# Designing a minibinder against a Luteibacter DUF3348 protein

The target is a DUF3348 family protein from Luteibacter, possibly a single domain of it.

Target sequence: MAQAHPRAAVRGSTFVRLLARMAEVDAGQPGGYLPDRLSQWLSWTQSIALSSALDGAVAPLADLPGARETPTSALLDGARAALVEAVTDPQGWARARSRAIARAGGVEGSPVVRVEYSALRERYLMIQRSIQGTTGKLRGELRDHLAAASPELARLAEVDAVMEGALSPREQRLLGGVPALLEGRFDKARRAAEDHASADTAWLDVFIREMQDVLLAEIDVRFQPLEGLIEALRSPLLVSHA

The starting binder has 77 residues: MSIEEVYKEEIEEIDEFLDALKESADPEEAEALDKLQEALREVFEEYEGSRQLYAALENMVKYMENLAPEYFEEEEE

Structure prediction before any mutation:
């Protein structure tokens, strides 16, 4: 049983498809097994992401202003929409774009515009932390509601807490490594623009959209556990309680 | 195929997935994955047939598959 059993195709997993595309650094040959390549890449990026995580202290989450009401799908829809607006905020990306040019000493309108990744990376990480904080807080709140609702749902909340603890290291490795993957693609696009002596920064706008697409996909990934918890809370029980 | 049979297959799939993750995990991560497997088996045995459990399991499977992309195959469309 050394080789994992192939699973049925996971529909709509936009994040995994984007990650696979980014990990295909010159891998357009058909011989590589895609999941194996991603596993190797994720192992490498774990060293980088772990070093970053060990340097940062996670501030304790303040108590949310209490909605004492049973959570609804509208709550999740509202939180998701707010995160999507943060990801797609044109003003925020315009500022990050301007900083990337300024940090590199670039001047728009010059024969070749110099651009540095660090400002874009900073905004990516800021938004990523917001996604993590929002979904983590909602997950804890949903577990609290499950625990109060019934013994069966309290047991499910315990399973979710064990799952969060067990998968958090892999989650951090996967999601924390994405900025390094994006840097490789950024460097490739920047070198191509410099080789053509181009003042056109359309490539940078395309790259920023790619960053946004990855963050939108991360929102989808992080909402999966929340959707399961809220559906369990809302679903009528079909089993009679005699 | 009944709903219970479908979710029994998903529980087996989760077991296989967690076994595979443990092969690449360090000892601390492997122990945490063992605890998750045990917790899932206990809940399934106690509440087999619960629609609320089945709804949560489906989303747990989707989430786990996103965290371990090495187990999904490239689509040929």

The target's site is mostly helical. A nonpolar stretch from Leu156 to Leu167 lies between the charged Glu152 and Arg155 on one side and Arg170, Glu171 and Arg173 on the other. Residues near Val16, Pro35 and Pro225 complete the surface, which faces mainly binder helices 2 and 3 and the tail that follows them.

All structures and binding effects here are model predictions, not experimental findings. Each step mutates the binder and is compared with the baseline, the best design so far.

## Step 1: p.Glu29Gly/p.Ala56Leu/p.Leu67Met

This variant is expected to be a weaker binder. In the baseline, Glu29 forms a salt bridge with target Arg173, Ala56 meets target Leu156, and Leu67 lies against target Leu167 and Glu171. Glycine cannot keep that bridge, but the variant has no reliable placement, and the mutations cannot be judged separately.

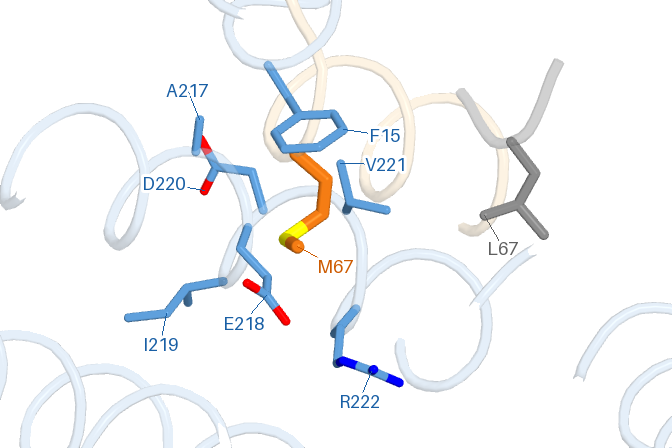
p.Leu67Met overlaid on the baseline pose near target Phe15 and Val221, with the old side chain gray, the new one orange and target residues blue. Throughout, dashed lines are the polar contacts of just the one model drawn; the text follows the consensus of the predictions, so the two can differ.

## Step 2: p.Leu67Asn/p.Glu70Phe

Predicted binding is about unchanged, so the baseline stays. Asn67 gives up leucine's contacts. Phe70 trades target Pro35 and a salt bridge with target Arg170 for the nonpolar Leu19 and Leu174. The binder repositions, losing contacts with target Val221, Gln224 and Glu231. New hydrophobic packing may offset these losses.

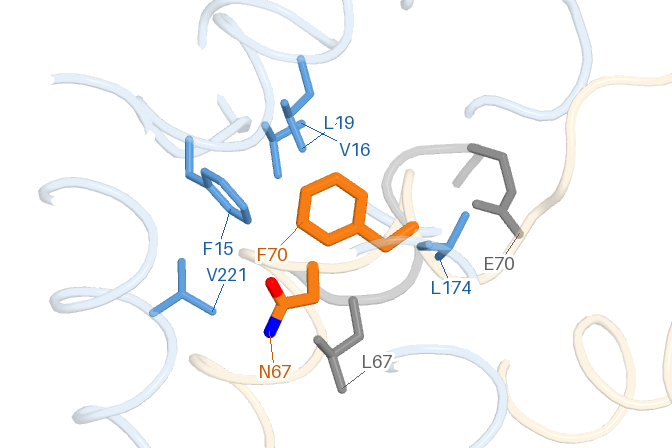
p.Leu67Asn/p.Glu70Phe near target Leu19 and Leu174, with the old binder overlaid on the new pose.

## Step 3: p.Ala20Tyr/p.Val43Asp

A weaker binder is expected from this pair, which finds no dependable pose. Ala20 has no lasting target contact, whereas Val43 in helix 2 rests against target Arg155 and Val159. Burying a carboxylate beside Val159 is plausibly costly, though the bulky tyrosine could also contribute.

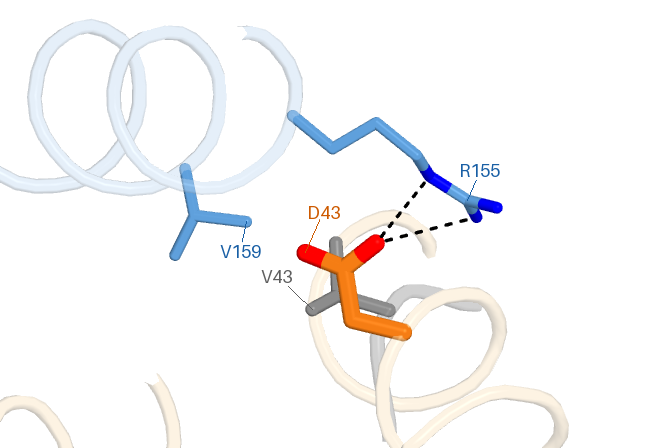
p.Val43Asp with target Arg155 and Val159.

## Step 4: p.Leu21Ile/p.Gln52Arg/p.Glu73Val

The result is expected to be a much stronger binder and becomes the baseline. Glu73 in the tail only grazes target Pro6, but Val73 nestles among target Val10, Val16, Leu34, Pro35 and Leu38. In helix 3, Arg52 exchanges glutamine's hydrogen bond to the target Ser235 backbone for a salt bridge with Glu152, while still touching Leu153 and Ala232. Ile21 meets target Arg170 more lightly than leucine does.

As the binder resettles, its Pro69 also reaches target Leu19 and Leu174. Both the nonpolar tail contacts and the charge pair probably help, although this step cannot apportion the gain.

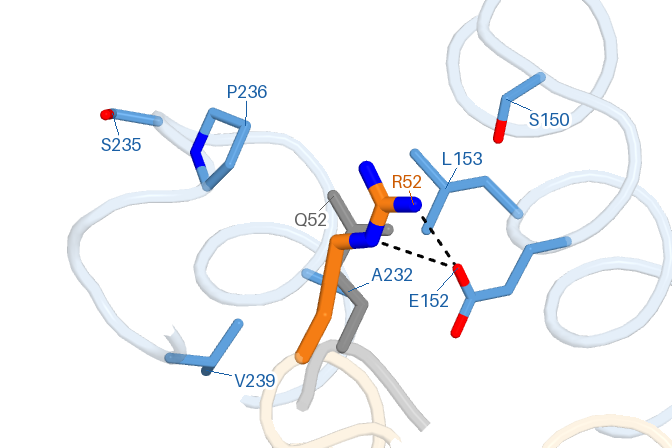
p.Gln52Arg with target Glu152, Leu153, Ala232 and Ser235.

## Step 5: p.Tyr63His

This mutation is expected to make a much weaker binder. Tyr63 in helix 3 contacts target Met163, Leu167, Val221 and Pro225 and hydrogen-bonds to Glu171. Histidine keeps that bond and adds another to the Val221 backbone, but loses Met163 and Leu167. The binder moves, and its Arg52 parts from target Glu152. Hydrogen bonds apparently cannot replace the larger ring's packing.

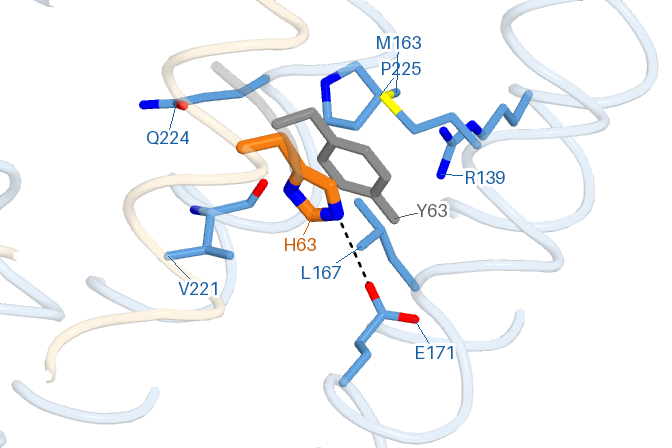
p.Tyr63His among target Met163, Leu167, Glu171, Val221 and Pro225.

## Step 6: p.Leu36Gln

The variant is expected to be a far weaker binder. Leu36 in helix 2 covers target Val162, Met163 and Ala166, and with glutamine the complex has no convincing arrangement. An amide on this nonpolar patch would probably shed water without finding hydrogen-bond partners.

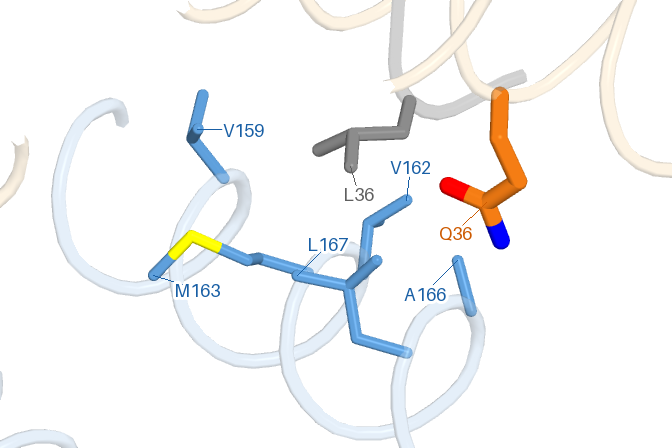
p.Leu36Gln overlaid on the baseline pose near target Val162, Met163 and Ala166.

## Step 7: p.Glu29Val/p.Met60Tyr

Expected binding is much weaker, with no trustworthy pose. Valine removes the charge that pairs with target Arg173. Tyrosine puts a rigid ring where the flexible Met60 fits against target Leu156, Val159 and Met163. The lost bridge, crowding or both could be responsible.

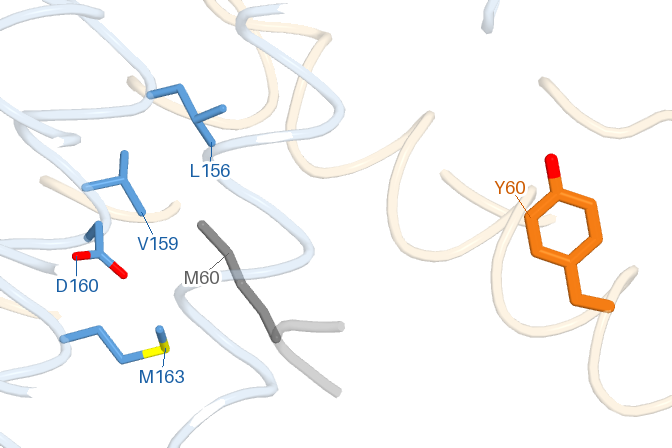
p.Met60Tyr overlaid on the baseline pose near target Leu156, Val159 and Met163.

## Step 8: p.Lys62Tyr/p.Tyr63Glu/p.Glu75Ser

Together these are expected to give a far weaker binder, one that cannot be placed reliably. In the baseline, Lys62 touches target Gln224, and Glu75 contacts target Tyr33 and hydrogen-bonds to the Leu34 backbone. Glu63 is a likely cause, though not isolated: it removes the ring and brings negative charge toward target Glu171.

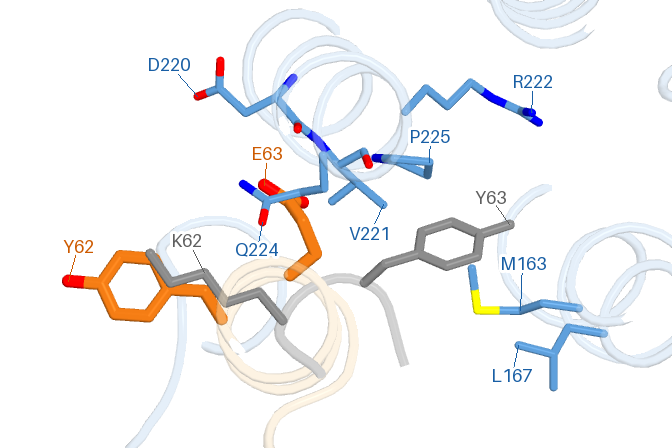
p.Lys62Tyr/p.Tyr63Glu overlaid on the baseline pose near target Met163, Leu167 and Gln224.

## Step 9: p.Tyr47Leu/p.Arg51Gln/p.Tyr63Phe

This combination is expected to be a weaker binder. Leu47 keeps tyrosine's contact with target Glu152 but loses Arg155, and position 51 makes no persistent contact in either form. Phe63 retains target Val221 and Pro225 but loses Met163, Leu167 and the Glu171 hydrogen bond. Tyrosine's hydroxyl may help seat the ring, although the change at position 47 clouds that reading.

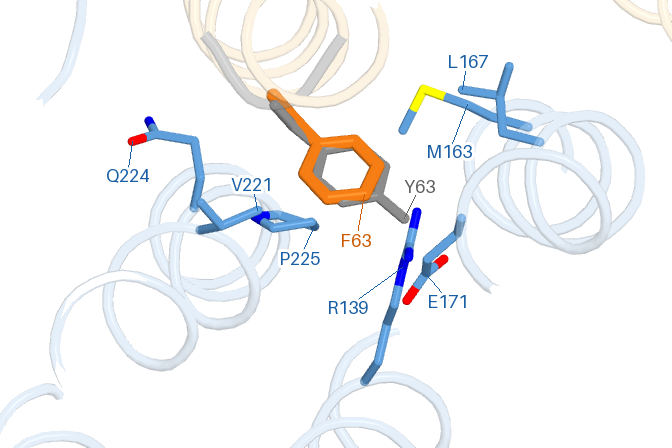
p.Tyr63Phe with target Leu167, Glu171, Val221 and Pro225.

## Step 10: p.Glu70Ala

With alanine here, the design is expected to be a weaker binder. Glu70 lies along target Pro35, Leu38, Ser39 and Leu42 and pairs with Arg170. Alanine keeps none of this, and binder Pro69 loses target Leu19 and Leu174. Since phenylalanine is tolerated in step 2, albeit with another mutation and an earlier baseline, reaching the target may matter more than charge alone.

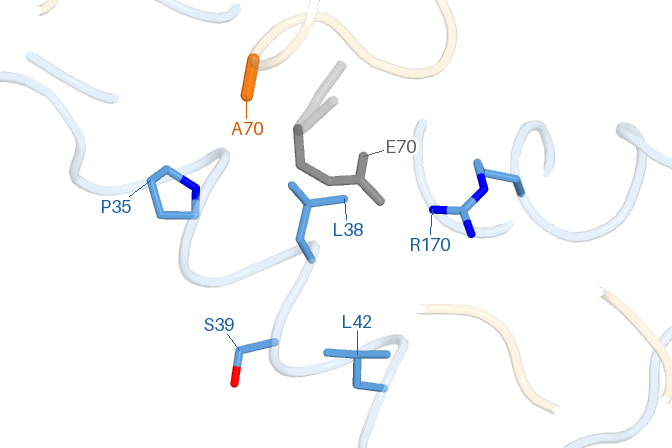
p.Glu70Ala with target Pro35, Leu38, Ser39, Leu42 and Arg170.

## Step 11: p.Ser24Gln/p.Ser50Arg/p.Glu65Met

A much weaker binder is expected. Position 24 stays free of stable contacts, Arg50 turns serine's hydrogen bond with target Glu152 into a salt bridge, and Met65 reaches target Leu34, Leu38 and Leu42 where glutamate only brushes Val16. However, the binder changes position, with helix 1 engaging target Arg37, Trp41 and Trp44 while Glu70 leaves target Pro35 and Leu38. The new contacts look favorable and do not explain the decline; the altered pose may.

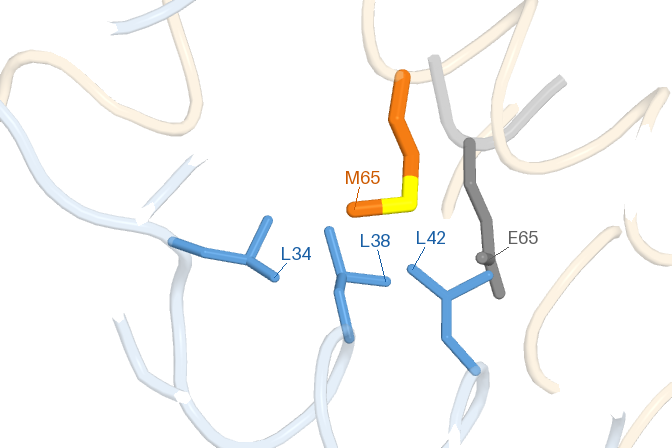
p.Glu65Met with target Leu34, Leu38 and Leu42.

## Step 12: p.Val73Lys

The lysine variant is expected to be a weaker binder. Of valine's target partners, Lys73 keeps only Val10, and binder Glu74 loses its salt bridge with target Arg11. This nonpolar patch seems to prefer a compact hydrophobic side chain, which supports a role for Val73 in step 4.

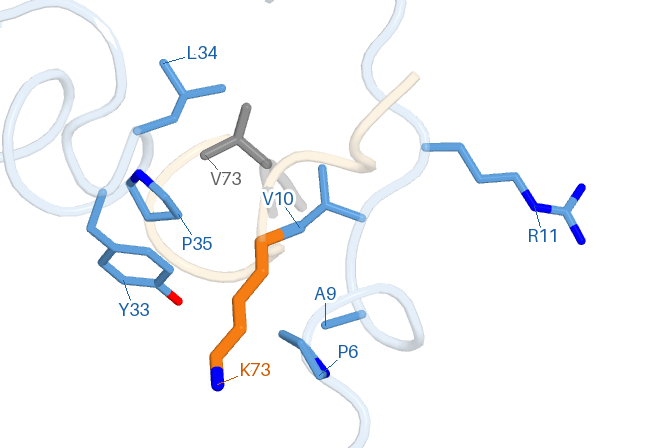
p.Val73Lys near target Val10, Leu34 and Pro35.

## Step 13: p.Arg51Pro/p.Glu74Tyr

This design is expected to be a stronger binder and is the new baseline. Neither residue at position 51 holds a target contact. Tyr74 gives up the salt bridge with target Arg11 and only skims Ala9, while binder Met60 loses target Val159. The contacts do not account for the gain. Proline might steady the start of helix 3, but that is conjecture.

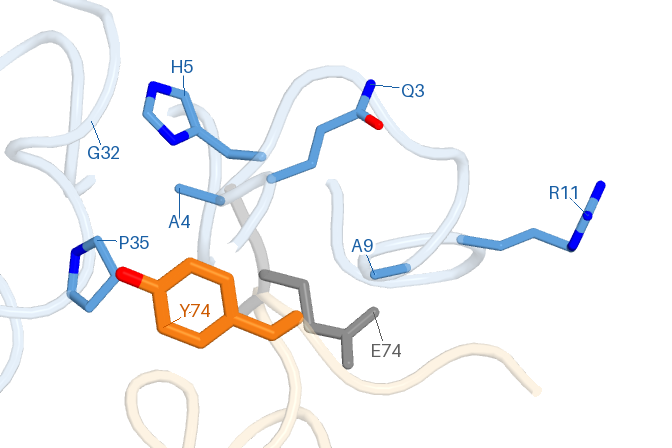
p.Glu74Tyr near target Ala9 and Arg11.

## Step 14: p.Met60Thr

The variant is expected to be an about equally strong binder, and methionine stays. Threonine preserves the contact with target Met163, although binder Tyr63 loses its own contact with that residue. Position 60 apparently does not need a long side chain.

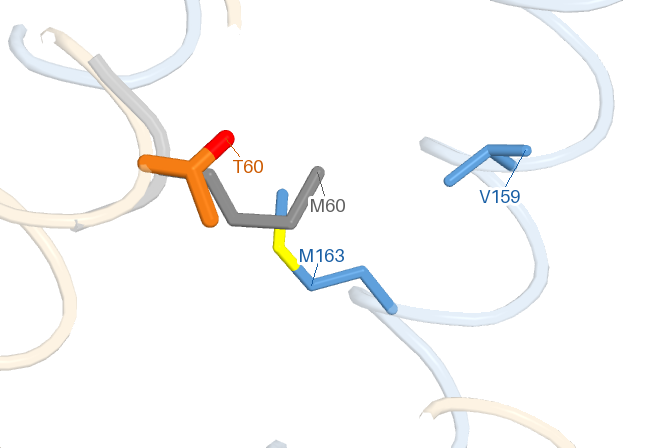
p.Met60Thr with target Val159 and Met163.

## Step 15: p.Leu36Ile/p.Leu40Met/p.Glu77Ala

These mutations are expected to yield a much weaker binder. Ile36 meets the same target residues as leucine, Met40 loosens the contact with target Val159, and Ala77 loses a faint touch on target Arg7. Elsewhere, binder Asn59 loses a hydrogen bond to target Gln224, while binder Glu29 gains a salt bridge with target Arg170. Such modest changes hardly explain so large a drop, though helix 2 may depend on leucine's exact shape.

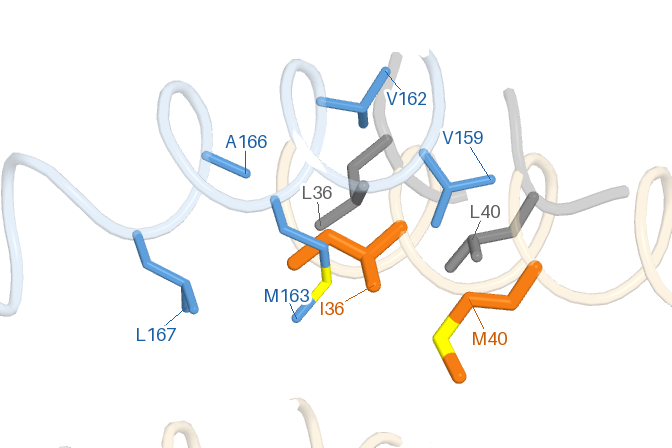
p.Leu36Ile/p.Leu40Met against target Val159, Val162, Met163 and Ala166.

## Step 16: p.Ala56Phe

The mutant is expected to be a stronger binder and is carried forward. Ala56 in helix 3 touches only target Leu156, whereas phenylalanine extends to Val159 and Asp160. Binder Leu53 loses target Leu156, but Val73 regains target Val16 and Leu38. The ring probably fills space that alanine leaves empty, so size alone is unlikely to explain the result with Leu56 in step 1.

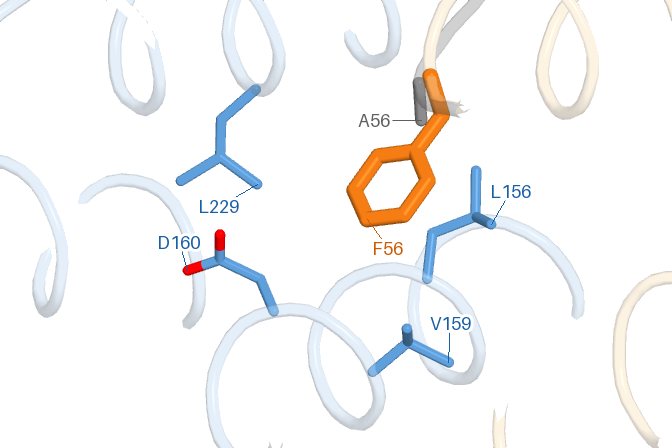
p.Ala56Phe with target Leu156, Val159, Asp160 and Leu229.

## The resulting design

The best design comes from step 16: MSIEEVYKEEIEEIDEFLDAIKESADPEEAEALDKLQEALREVFEEYEGSPRLYAFLENMVKYMENLAPEYFVYEEE

It carries p.Leu21Ile/p.Arg51Pro/p.Gln52Arg/p.Ala56Phe/p.Glu73Val/p.Glu74Tyr. It is expected to be a far stronger binder than the starting design, and its interface is modelled with confidence.

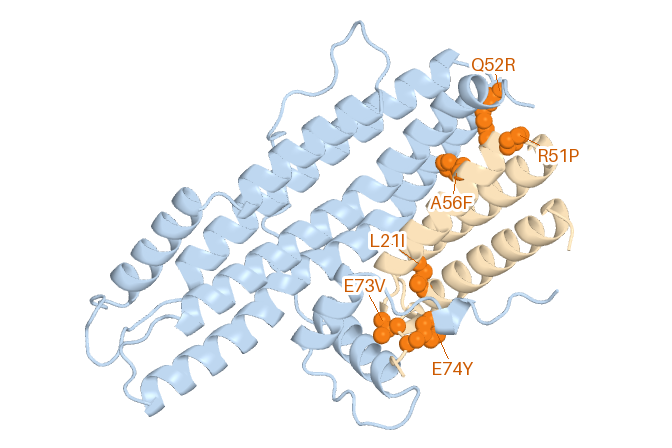
The final complex, with the target pale blue, the binder pale orange and side chains that differ from the start as orange spheres.

## What this target wants from a binder

The predictions favor nonpolar coverage of the target from Leu156 to Leu167, supplied by binder Leu36, Leu40, Val43 and Phe56. Position 60 accepts methionine or threonine. Position 63 does best with tyrosine, which combines ring packing with a hydrogen bond to target Glu171. In the tail, they favor a compact hydrophobic residue at 73, facing target Val16 and Leu38, and a side chain at 70 long enough to reach the target.

At the edges, the favored design pairs binder Arg52 with target Glu152, Glu42 with target Arg155, and Glu29 with target Arg173, though none of these bridges is tested alone.

The predictions argue against glutamine at 36, histidine at 63, alanine at 70 and lysine at 73. On evidence from combined mutations only, they also discourage acidic residues at 43 or 63, tyrosine at 60, removing Glu29, and reshaping the helix 2 leucines.